# Antibody Fv variants against a Bacteroidota type 11 methyltransferase

Target, methyltransferase type 11 (possibly a single domain): MVEVFKTTVNSRTNALLLLEQIHNTYSSYTANFDLEDCDRILRVECASGKVDELCLIRLLQKAGFDAAVLEDESC

Starting Fv, heavy and light variable domains: VH: EVQLVQSGAEVKKPGSSVKVSCKASGGTFNNYAISWVRQAPGQGLEWMGVIIRLFGTINYAQKFQGRVTITADESTSTAYMELSSLRSEDTAVYYCARGEFWEHYLESWGQGTLVTVSS VL: NFMLTQPHSVSESPGKTVTISCTRSSGKIIYYLVQWYQQRPGSAPTTVIYEETKRPSGVPDRFSGSIDSSSNSASLTISGLKTEDEADYYCQSADFFSGSWVFGGGTKLTVL

Modelled complex:
């Protein structure tokens, strides 16, 4: 299952730190950022199950960023 | 337990600036959010901004955008809040607060710094 | 930009239970961190609930937090009220898309 989030993540360095935290916390998730997108996209995939959207949103919030599930809109 | 010690009370004139310091004993700012919150006499808490050095994140409340500057000096474990163009409405107690932003959120508050703007 | 609305005051007798509400004006509250702070007169605030329901070390288990998605609100519940619980209580939440942390207006708890 794949979930896509808009985010406030503002740099590649911060994206890499956050990806490290996501992968350490959720070993079954594969995640990446597209910071060139105006929504600063976080994409998260779990091949074996559901992606816990709320926990990912909270993880970014704890780091001083924000995320929301990207529904059918983009910038 | 980490203590946050703030600079002493100040009396300021309208139009001037104030810079309040917040020193952490035992630890760094790298893994923590440092927030600044003020409280006017008889009023509620008002958030001013936050800094997280690890991520380079600085967020200011819209009300204070352009007047507030929040910085941190990791080598001295000290955070600073500077508020410019002071008005009488800026008379308040200014608090710093530190929260861990990973798994074990533990928030400590400084003792507060009274800033009086005499008109 | 959003607001958190709390009752201005609540009161209850020692040993009873009180609940303080905190209603978010926009955005679904379940998507945001919610903290609760206690402030006794003349003192700095202290955290009594973080992340909606969690207690810091040293906070008694008679303090609890909850979320109600249907009313878009958080609640602080204090059971077994003691006179030392008499204080101002603030909820706090954030929206970093807008770059804001927001406090509720505060609730004065009186223990009679």
């Amino acid at each position: 299952m794949v979930e896509v989030f808009k985010t406030t993540v503002n740099s590649r360095t911060n994206a890499l730190l956050l990806l490290e935290q996501i992968h350490n916390t959720y070993s079954s998730y594969t995640a990446n950022f597209d910071l060139e997108d105006c929504d600063r996209i976080l994409r998260v995939e779990c091949a074996s199950g559901k992606v816990d959207e709320l926990c990912l949103i909270r993880l970014l919030q704890k780091a001083g960023f924000d995320a929301a599930v990207l529904e059918d809109e983009s910038c | 337990e980490v203590q946050l010690v703030q600079s002493g009370a100040e009396v300021k004139k309208p139009g001037s600036s104030v810079k309040v310091s917040c020193k952490a004993s035992g630890g760094t700012f790298n893994n923590y959010a440092i927030s600044w919150v003020r409280q006017a006499p008889g009023q509620g808490l008002e958030w001013m901004g936050v800094i997280i050095r690890l991520f380079g994140t600085i967020n200011y409340a819209q009300k204070f955008q352009g007047r507030v500057t929040i910085t941190a000096d990791e080598s001295t474990s000290t955070a600073y809040m500077e508020l410019s163009s002071l008005r009488s409405e800026d008379t308040a107690v200014y608090y710093c607060a530190r929260g861990e932003f990973w798994e074990h959120y533990l928030e400590s508050w400084g003792q507060g710094t009274l800033v009086t703007v005499s008109s | 930009n959003f607001m958190l609305t709390q009752p201005h005051s609540v009161s209850e007798s020692p040993g009873k239970t009180v609940t303080i509400s905190c209603t978010r004006s926009s955005g679904k509250i379940i998507y945001y961190l919610v903290q609760w702070y206690q402030q006794r007169p003349g003192s700095a605030p202290t955290t009594v609930i973080y992340e909606e329901t969690k207690r810091p070390s040293g906070v008694p288990d008679r303090f609890s937090g909850s979320i109600d998605s249907s009313s878009n609100s958080a609640s602080l519940t204090i059971s077994g009220l003691k006179t030392e619980d008499e204080a101002d209580y603030y909820c706090q939440s954030a929206d970093f898309f807008s770059g804001s942390w927001v406090f509720g207006g505060g609730t004065k708890l009186t223990v009679l």

The site comprised two helical stretches of the target (Asn14 to Gln21 and Leu54 to Ala63), the Gly64–Phe65–Asp66 loop, and strand and loop residues around Thr7 and Ala67. Numbering is sequential along each chain. Antibody residues are marked heavy or light, and unmarked residues belong to the target.

Each step mutated the parent sequence, meaning the best design up to that point, and was compared with it. All structures and outcomes were model predictions, and none was checked by experiment.

Step 1. The mutant with light Tyr31→Lys and light Glu51→Gly looked like a setback in predicted binding. Light Tyr31 had rested against Ile57 and made a backbone hydrogen bond to Gln61, while light Glu51 had formed a salt bridge with Lys62. The variant could not be placed reliably. Removing an acid and adding a lysine beside this basic helix plausibly worsened the charge match, but the two effects were not separated.

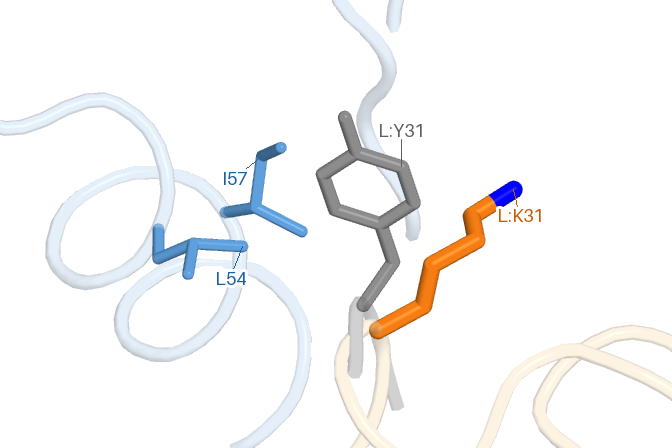
Light Tyr31→Lys beside target Leu54 and Ile57, with the old side chain in gray, the new one in orange and target residues in blue. Only one of the repeated predictions is pictured each time, with dashes for its possible hydrogen bonds; only those that persist from model to model count as bonds in the text.

Step 2. As a result of heavy Phe55→Met, light Asp95→Ser and light Phe97→Tyr, predicted affinity fell. Heavy Phe55 had covered a largely hydrophobic patch of Asn14, Leu17, Leu18, Ala63 and Phe65, and light Phe97 had lain across Lys6 to Thr8 and Asp66 to Ala68. No dependable structure emerged. Disturbing these rings may have outweighed any relief from removing the charge of light Asp95 near Asp66.

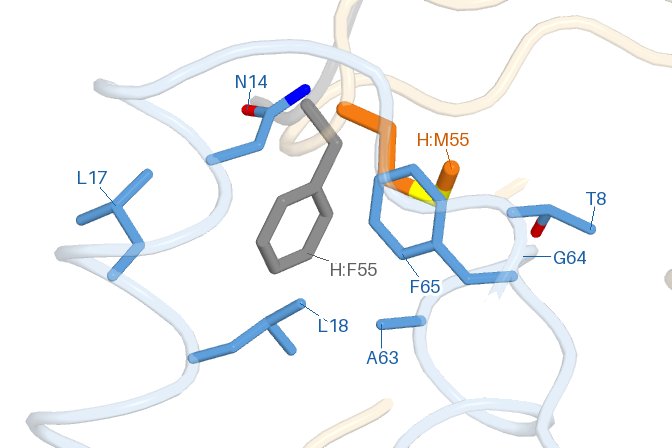
Heavy Phe55→Met, overlaid on the parent pose, with target residues including Leu17, Leu18 and Phe65.

Step 3. Against the target, the variant with light Ile30→Tyr, light Glu52→Tyr and light Phe96→Lys was predicted to perform on par with the parent sequence. Light position 30 kept its backbone hydrogen bond to Arg58, but the salt bridge from light position 52 to Arg58 disappeared, as did most loop packing by light position 96. Contacts with Leu17, Lys62 and Thr7 also lapsed elsewhere. Light Tyr32 newly met Gln61 and hydrogen-bonded to Asp66, perhaps compensating.

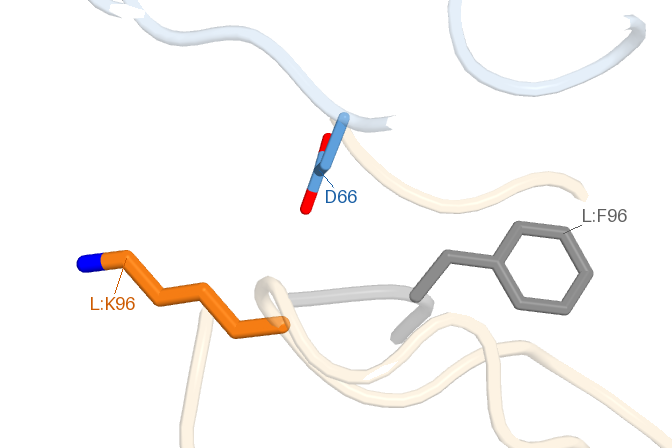
Light Phe96→Lys beside target Asp66, with the parent overlaid on the new pose.

Step 4. The mutant with heavy Phe55→Asn and heavy Trp102→Leu looked like an even trade in the model. Heavy Asn55 gave up the hydrophobic contacts, but stayed against Asn14 and hydrogen-bonded to the Ala63 backbone. Heavy Leu102 kept the contact with Gln21 and added Lys62 and Ala63. These gains may have offset the missing phenyl ring and a lost contact between heavy Thr57 and Gly64.

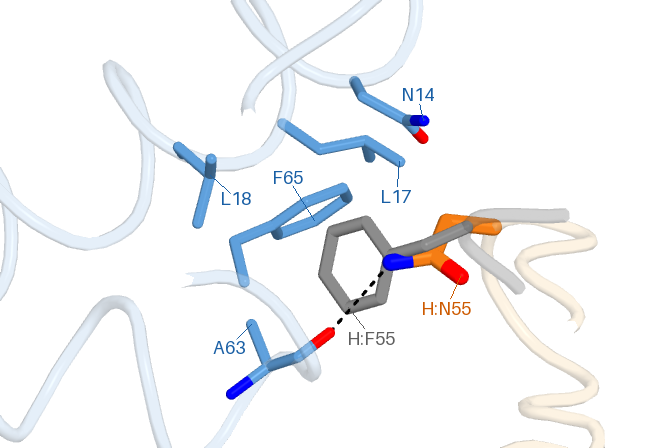
Heavy Phe55→Asn with target Asn14, Leu17, Leu18, Ala63 and Phe65.

Step 5. With heavy Phe55→Lys and light Phe97→Glu, predicted affinity dropped sharply. Both rings altered in step 2 now gave way to charges, and the binding geometry was unresolved. In the parent arrangement, the lysine would face Leu17, Leu18 and Phe65, and the glutamate would approach Asp66. Charge burial and repulsion were therefore plausible causes.

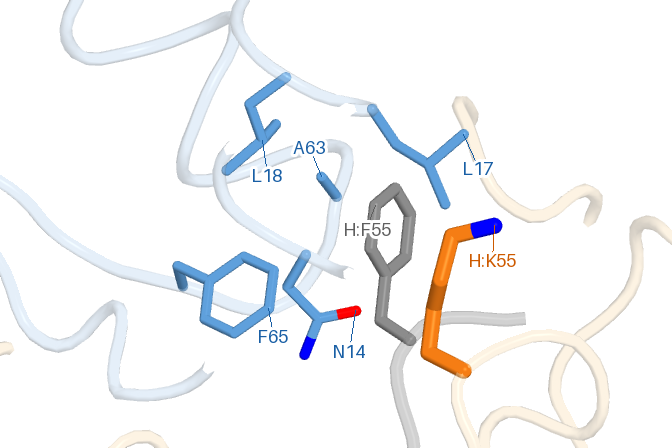
Heavy Phe55→Lys with target Asn14, Leu17, Leu18, Ala63 and Phe65.

Step 6. The light Phe96→Tyr variant was predicted to bind about as well as the parent sequence. This CDR-L3 phenylalanine had lain along Gly64, Phe65 and Asp66, with a backbone hydrogen bond to Asp66. The more polar tyrosine leaned on Gln61 and Asp66 instead, suggesting that the position allowed more than one packing arrangement.

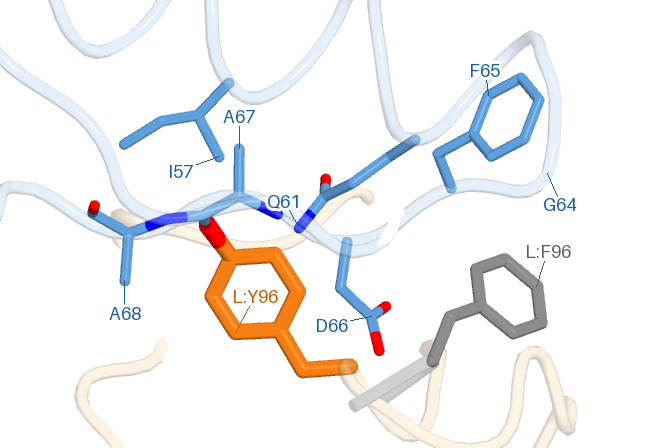
Light Phe96→Tyr with target residues including Gln61, Gly64, Phe65 and Asp66.

Step 7. The light Glu52→Asp mutant looked neutral for predicted binding. The shorter acid in CDR-L2 still formed the salt bridge with Arg58, consistent with a conservative exchange. Heavy Leu54 lost contact with Leu17 at no evident cost.

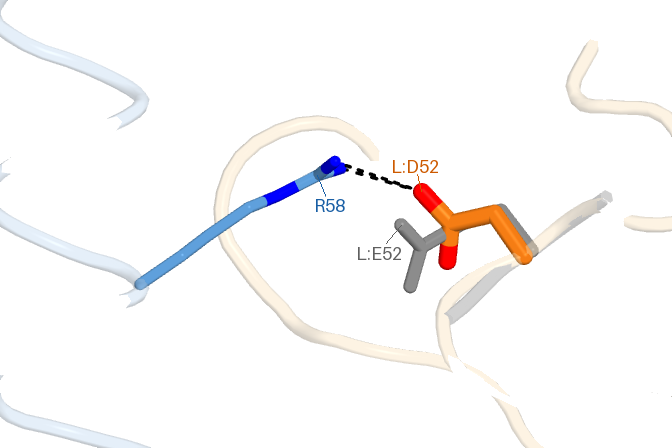
Light Glu52→Asp beside target Arg58.

Step 8. As a result of heavy Leu54→Gln, heavy Trp102→Ser and light Tyr32→Leu, computed affinity declined. Heavy Leu54 had contacted Leu17, heavy Trp102 had rested on Gln21, and light Tyr32 had only grazed Arg58, Gln61 and Asp66. Smaller or more polar side chains may have covered the helices less well, but the modelled complex was too uncertain to show this.

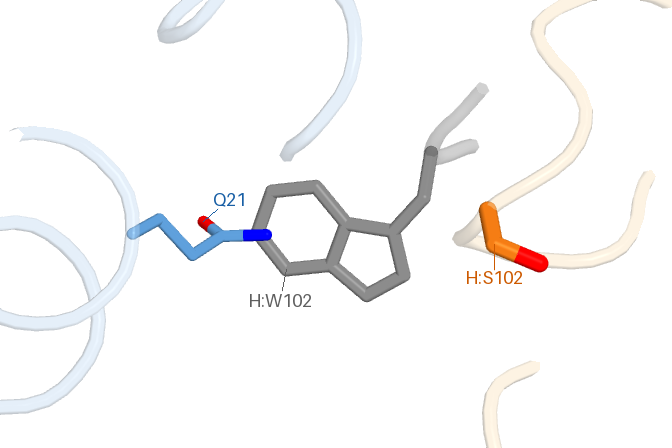
Heavy Trp102→Ser beside target Gln21.

Step 9. Against the target, the variant with light Ile30→Glu and light Tyr32→Asn was predicted to perform far worse than the parent sequence. It had no reliable placement, and the old contacts, a backbone hydrogen bond from light Ile30 to Arg58 and glancing ones from light Tyr32, did not explain so large a loss. Light Tyr32 was also replaced in step 8 and may have supported the shape of CDR-L1, although it was never mutated alone.

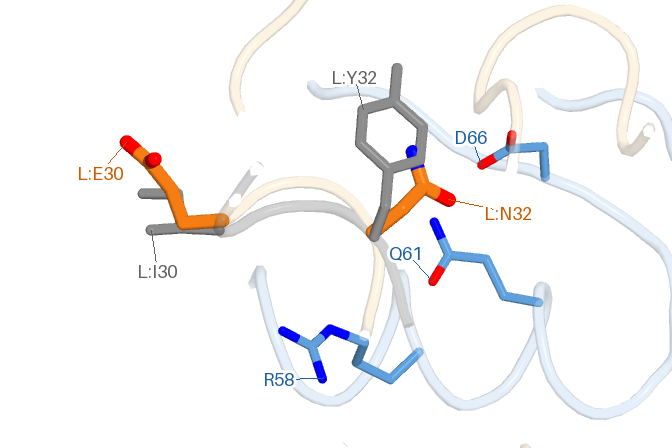
Light Ile30→Glu and light Tyr32→Asn, overlaid on the parent pose, with target Arg58, Gln61 and Asp66.

Step 10. The mutant with light Phe96→Tyr and light Phe97→Met looked no better or worse in the model. Light Tyr96 behaved as in step 6. Light Met97 covered less of the strands than the phenylalanine had, but retained Thr8 and Asp66 and added a backbone hydrogen bond to Asp66. A flexible nonpolar side chain apparently sufficed in this setting.

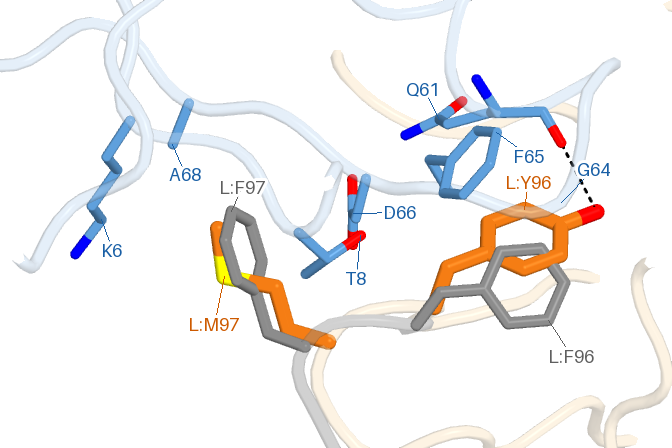
Light Phe96→Tyr and light Phe97→Met with target residues including Thr8, Gln61 and Asp66.

Step 11. Following light Leu33→Trp, light Phe96→Arg and light Phe97→Gln, predicted affinity fell steeply, and no trustworthy complex was obtained. Light Leu33 had fitted against Arg58 and Lys62, where tryptophan may have been too bulky. CDR-L3 also lost both rings that had covered the loop and strands. Since lysine had been tolerated at light position 96 in step 3, positive charge there was an unlikely sole cause.

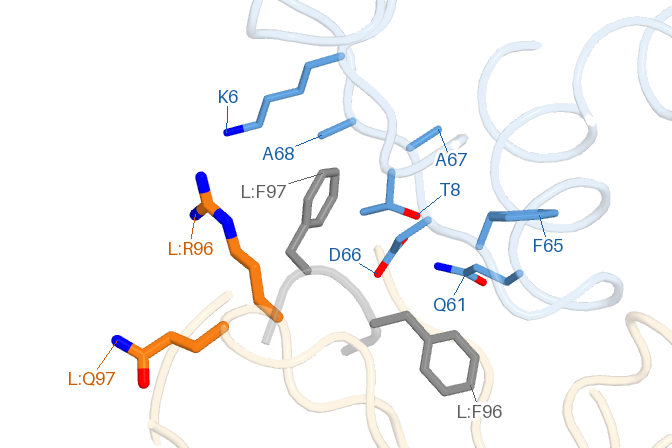
Light Phe96→Arg and light Phe97→Gln, overlaid on the parent pose, with target residues including Lys6, Phe65 and Asp66.

Step 12. The variant with heavy Thr57→Leu and heavy Glu103→Asp was predicted to bind better than the parent sequence. Heavy Leu57 extended the threonine's contact with Gly64 to Phe65, a suitable partner for a nonpolar side chain. Heavy Asp103 formed a salt bridge with Lys62, whereas the glutamate had made no lasting contact. Heavy Trp102 gained Ala63, while heavy Leu54 left Leu17 and heavy Asn59 lost its hydrogen bond to the Gly64 backbone. Either mutation could have supplied the gain, and both were carried forward.

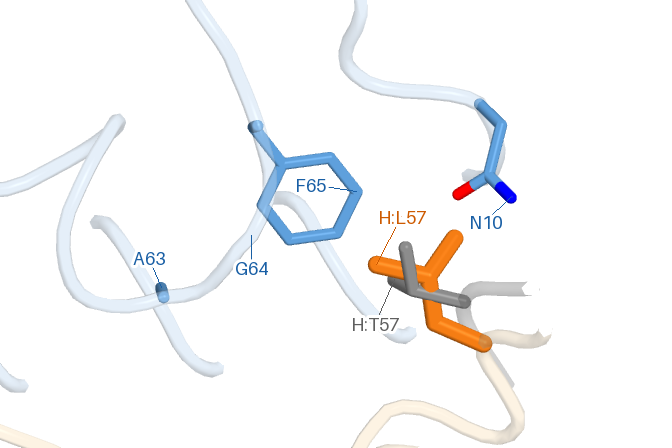
Heavy Thr57→Leu with target Asn10, Ala63, Gly64 and Phe65.

Step 13. The heavy Phe101→Val mutant looked like an improvement in predicted binding and became the parent sequence. Both side chains sat against Ala63, so that contact alone did not explain the gain. Heavy Leu54 regained Leu17, and heavy Trp102 exchanged Leu59 for Leu18. The compact valine may have let CDR-H3 and its neighbors settle more comfortably against the helices.

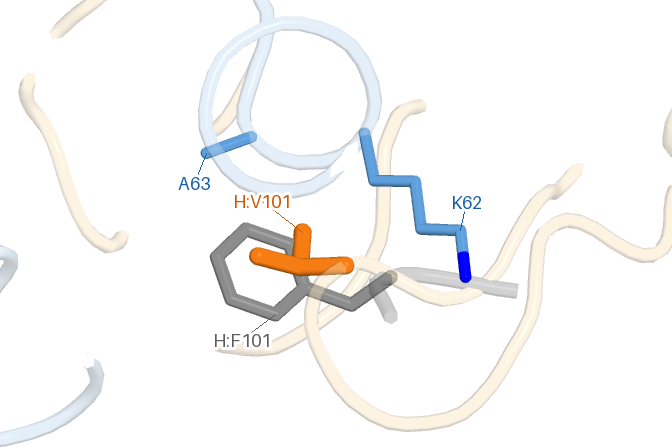
Heavy Phe101→Val beside target Lys62 and Ala63.

Step 14. As a result of heavy Tyr105→Asp, light Glu52→Gln and light Phe96→Leu, predicted affinity rose, and all three were carried forward. Light Leu96 preserved the packing on Gly64 to Asp66 and the backbone hydrogen bond, so these did not require a ring. Light Gln52 gave up the Arg58 salt bridge, and light Tyr31 gained contact with target Leu54. Heavy position 105 had no stable target contact before or after. The contacts did not reveal which mutation helped.

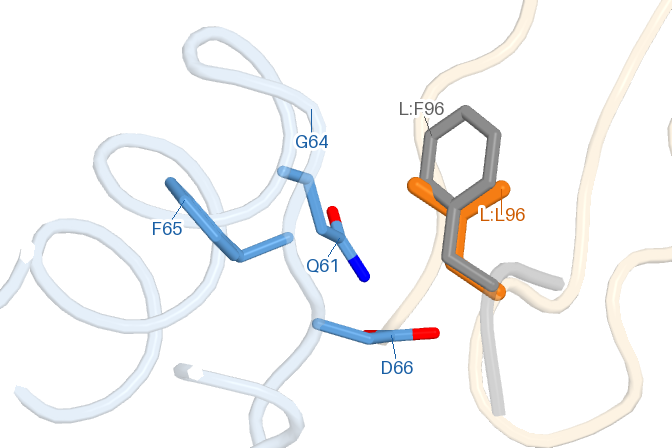
Light Phe96→Leu with target Gln61, Gly64, Phe65 and Asp66.

Step 15. Against the target, the heavy His104→Ala variant was predicted to match the parent sequence, and it was not retained. Histidine and alanine both merely brushed Lys62, suggesting that the imidazole ring contributed little.

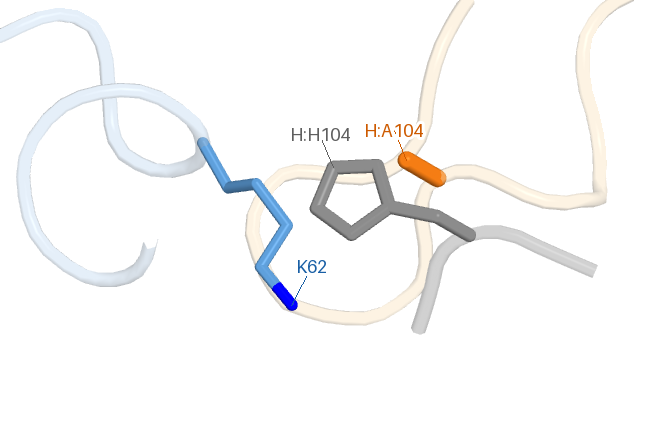
Heavy His104→Ala beside target Lys62.

Step 16. The mutant with heavy Val101→Thr and heavy His104→Gly looked like a setback in the model. Heavy Thr101 still met Ala63 and heavy Gly104 remained marginal to Lys62, so the contacts offered no explanation. A hydroxyl beside the nonpolar Ala63, or a CDR-H3 loosened by glycine, could have been responsible.

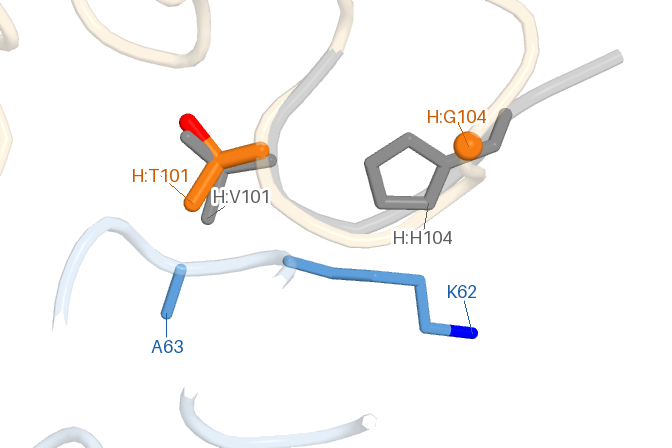
Heavy Val101→Thr and heavy His104→Gly beside target Lys62 and Ala63.

Step 17. With heavy Leu57→Asn, heavy Trp102→Phe and light Gln52→Asp, predicted affinity decreased. Heavy Asn57 stayed against Phe65 and hydrogen-bonded to the Gly64 backbone. Heavy Phe102 reached beyond Gln21 to Leu18, Leu59 and Ala63, with a backbone hydrogen bond to Lys62, and light Asp52 restored the Arg58 salt bridge. Light Leu33 lost Gln61. These mostly richer contacts did not account for the decline, though burying a polar amide against Phe65 may have carried a cost.

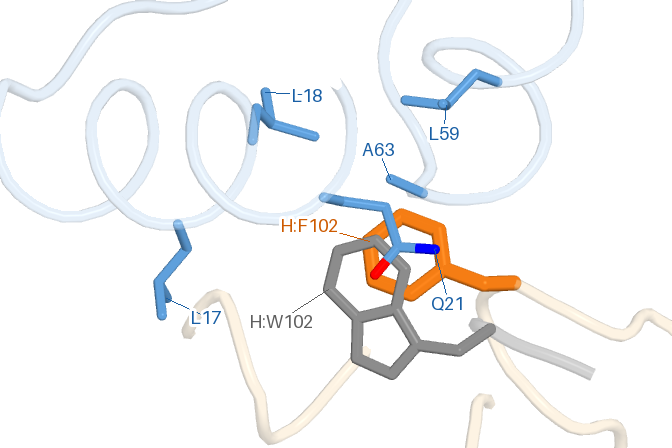
Heavy Trp102→Phe with target Leu17, Leu18, Gln21, Leu59 and Ala63.

The best design overall came from step 14: VH: EVQLVQSGAEVKKPGSSVKVSCKASGGTFNNYAISWVRQAPGQGLEWMGVIIRLFGLINYAQKFQGRVTITADESTSTAYMELSSLRSEDTAVYYCARGEVWDHDLESWGQGTLVTVSS VL: NFMLTQPHSVSESPGKTVTISCTRSSGKIIYYLVQWYQQRPGSAPTTVIYEQTKRPSGVPDRFSGSIDSSSNSASLTISGLKTEDEADYYCQSADLFSGSWVFGGGTKLTVL

It carried heavy Thr57→Leu, heavy Phe101→Val, heavy Glu103→Asp, heavy Tyr105→Asp, light Glu52→Gln and light Phe96→Leu. It was predicted to bind far better than the starting Fv, with moderate confidence in the interface. The salt bridge from heavy Asp103 seen in step 12 was not evident in this model.

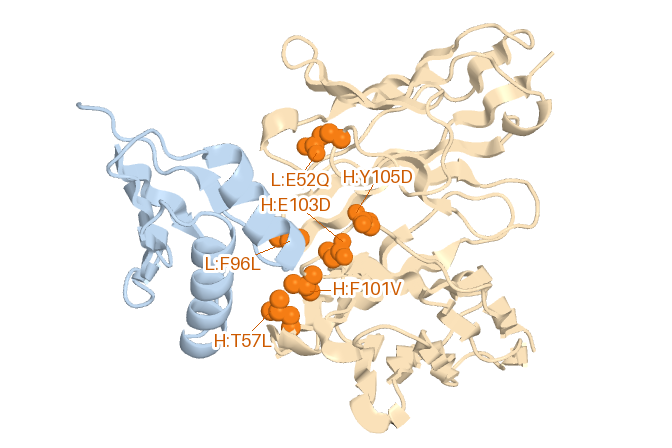
The final complex, with the target in pale blue, the Fv in pale orange and side chains that differ from the start as orange spheres.

The predictions favored nonpolar coverage of the surface around Leu17, Leu18, Ala63 and Phe65, supplied by heavy Leu54, heavy Phe55, heavy Leu57 and heavy Val101, with heavy Trp102 against Gln21. Only the preference for valine over phenylalanine at heavy position 101 was isolated as a gain. Along the Gly64 to Asp66 loop and the strands, they favored leucine or an aromatic residue at light position 96 and phenylalanine or methionine at light position 97. At the basic helix, the best design kept light Glu51 paired with Lys62, alongside light Tyr31, light Tyr32 and light Leu33, whereas a salt bridge to Arg58 was dispensable.

The predictions most disfavored variants that put charges at heavy position 55 and light position 97, small polar or acidic residues at light positions 30 and 32, or bulk at light position 33 together with a polar CDR-L3 tip. Variants with glycine at light position 51 or heavy position 104 also fared worse. Each of these cautions rested on combined mutations, and added contacts alone did not ensure better predicted binding.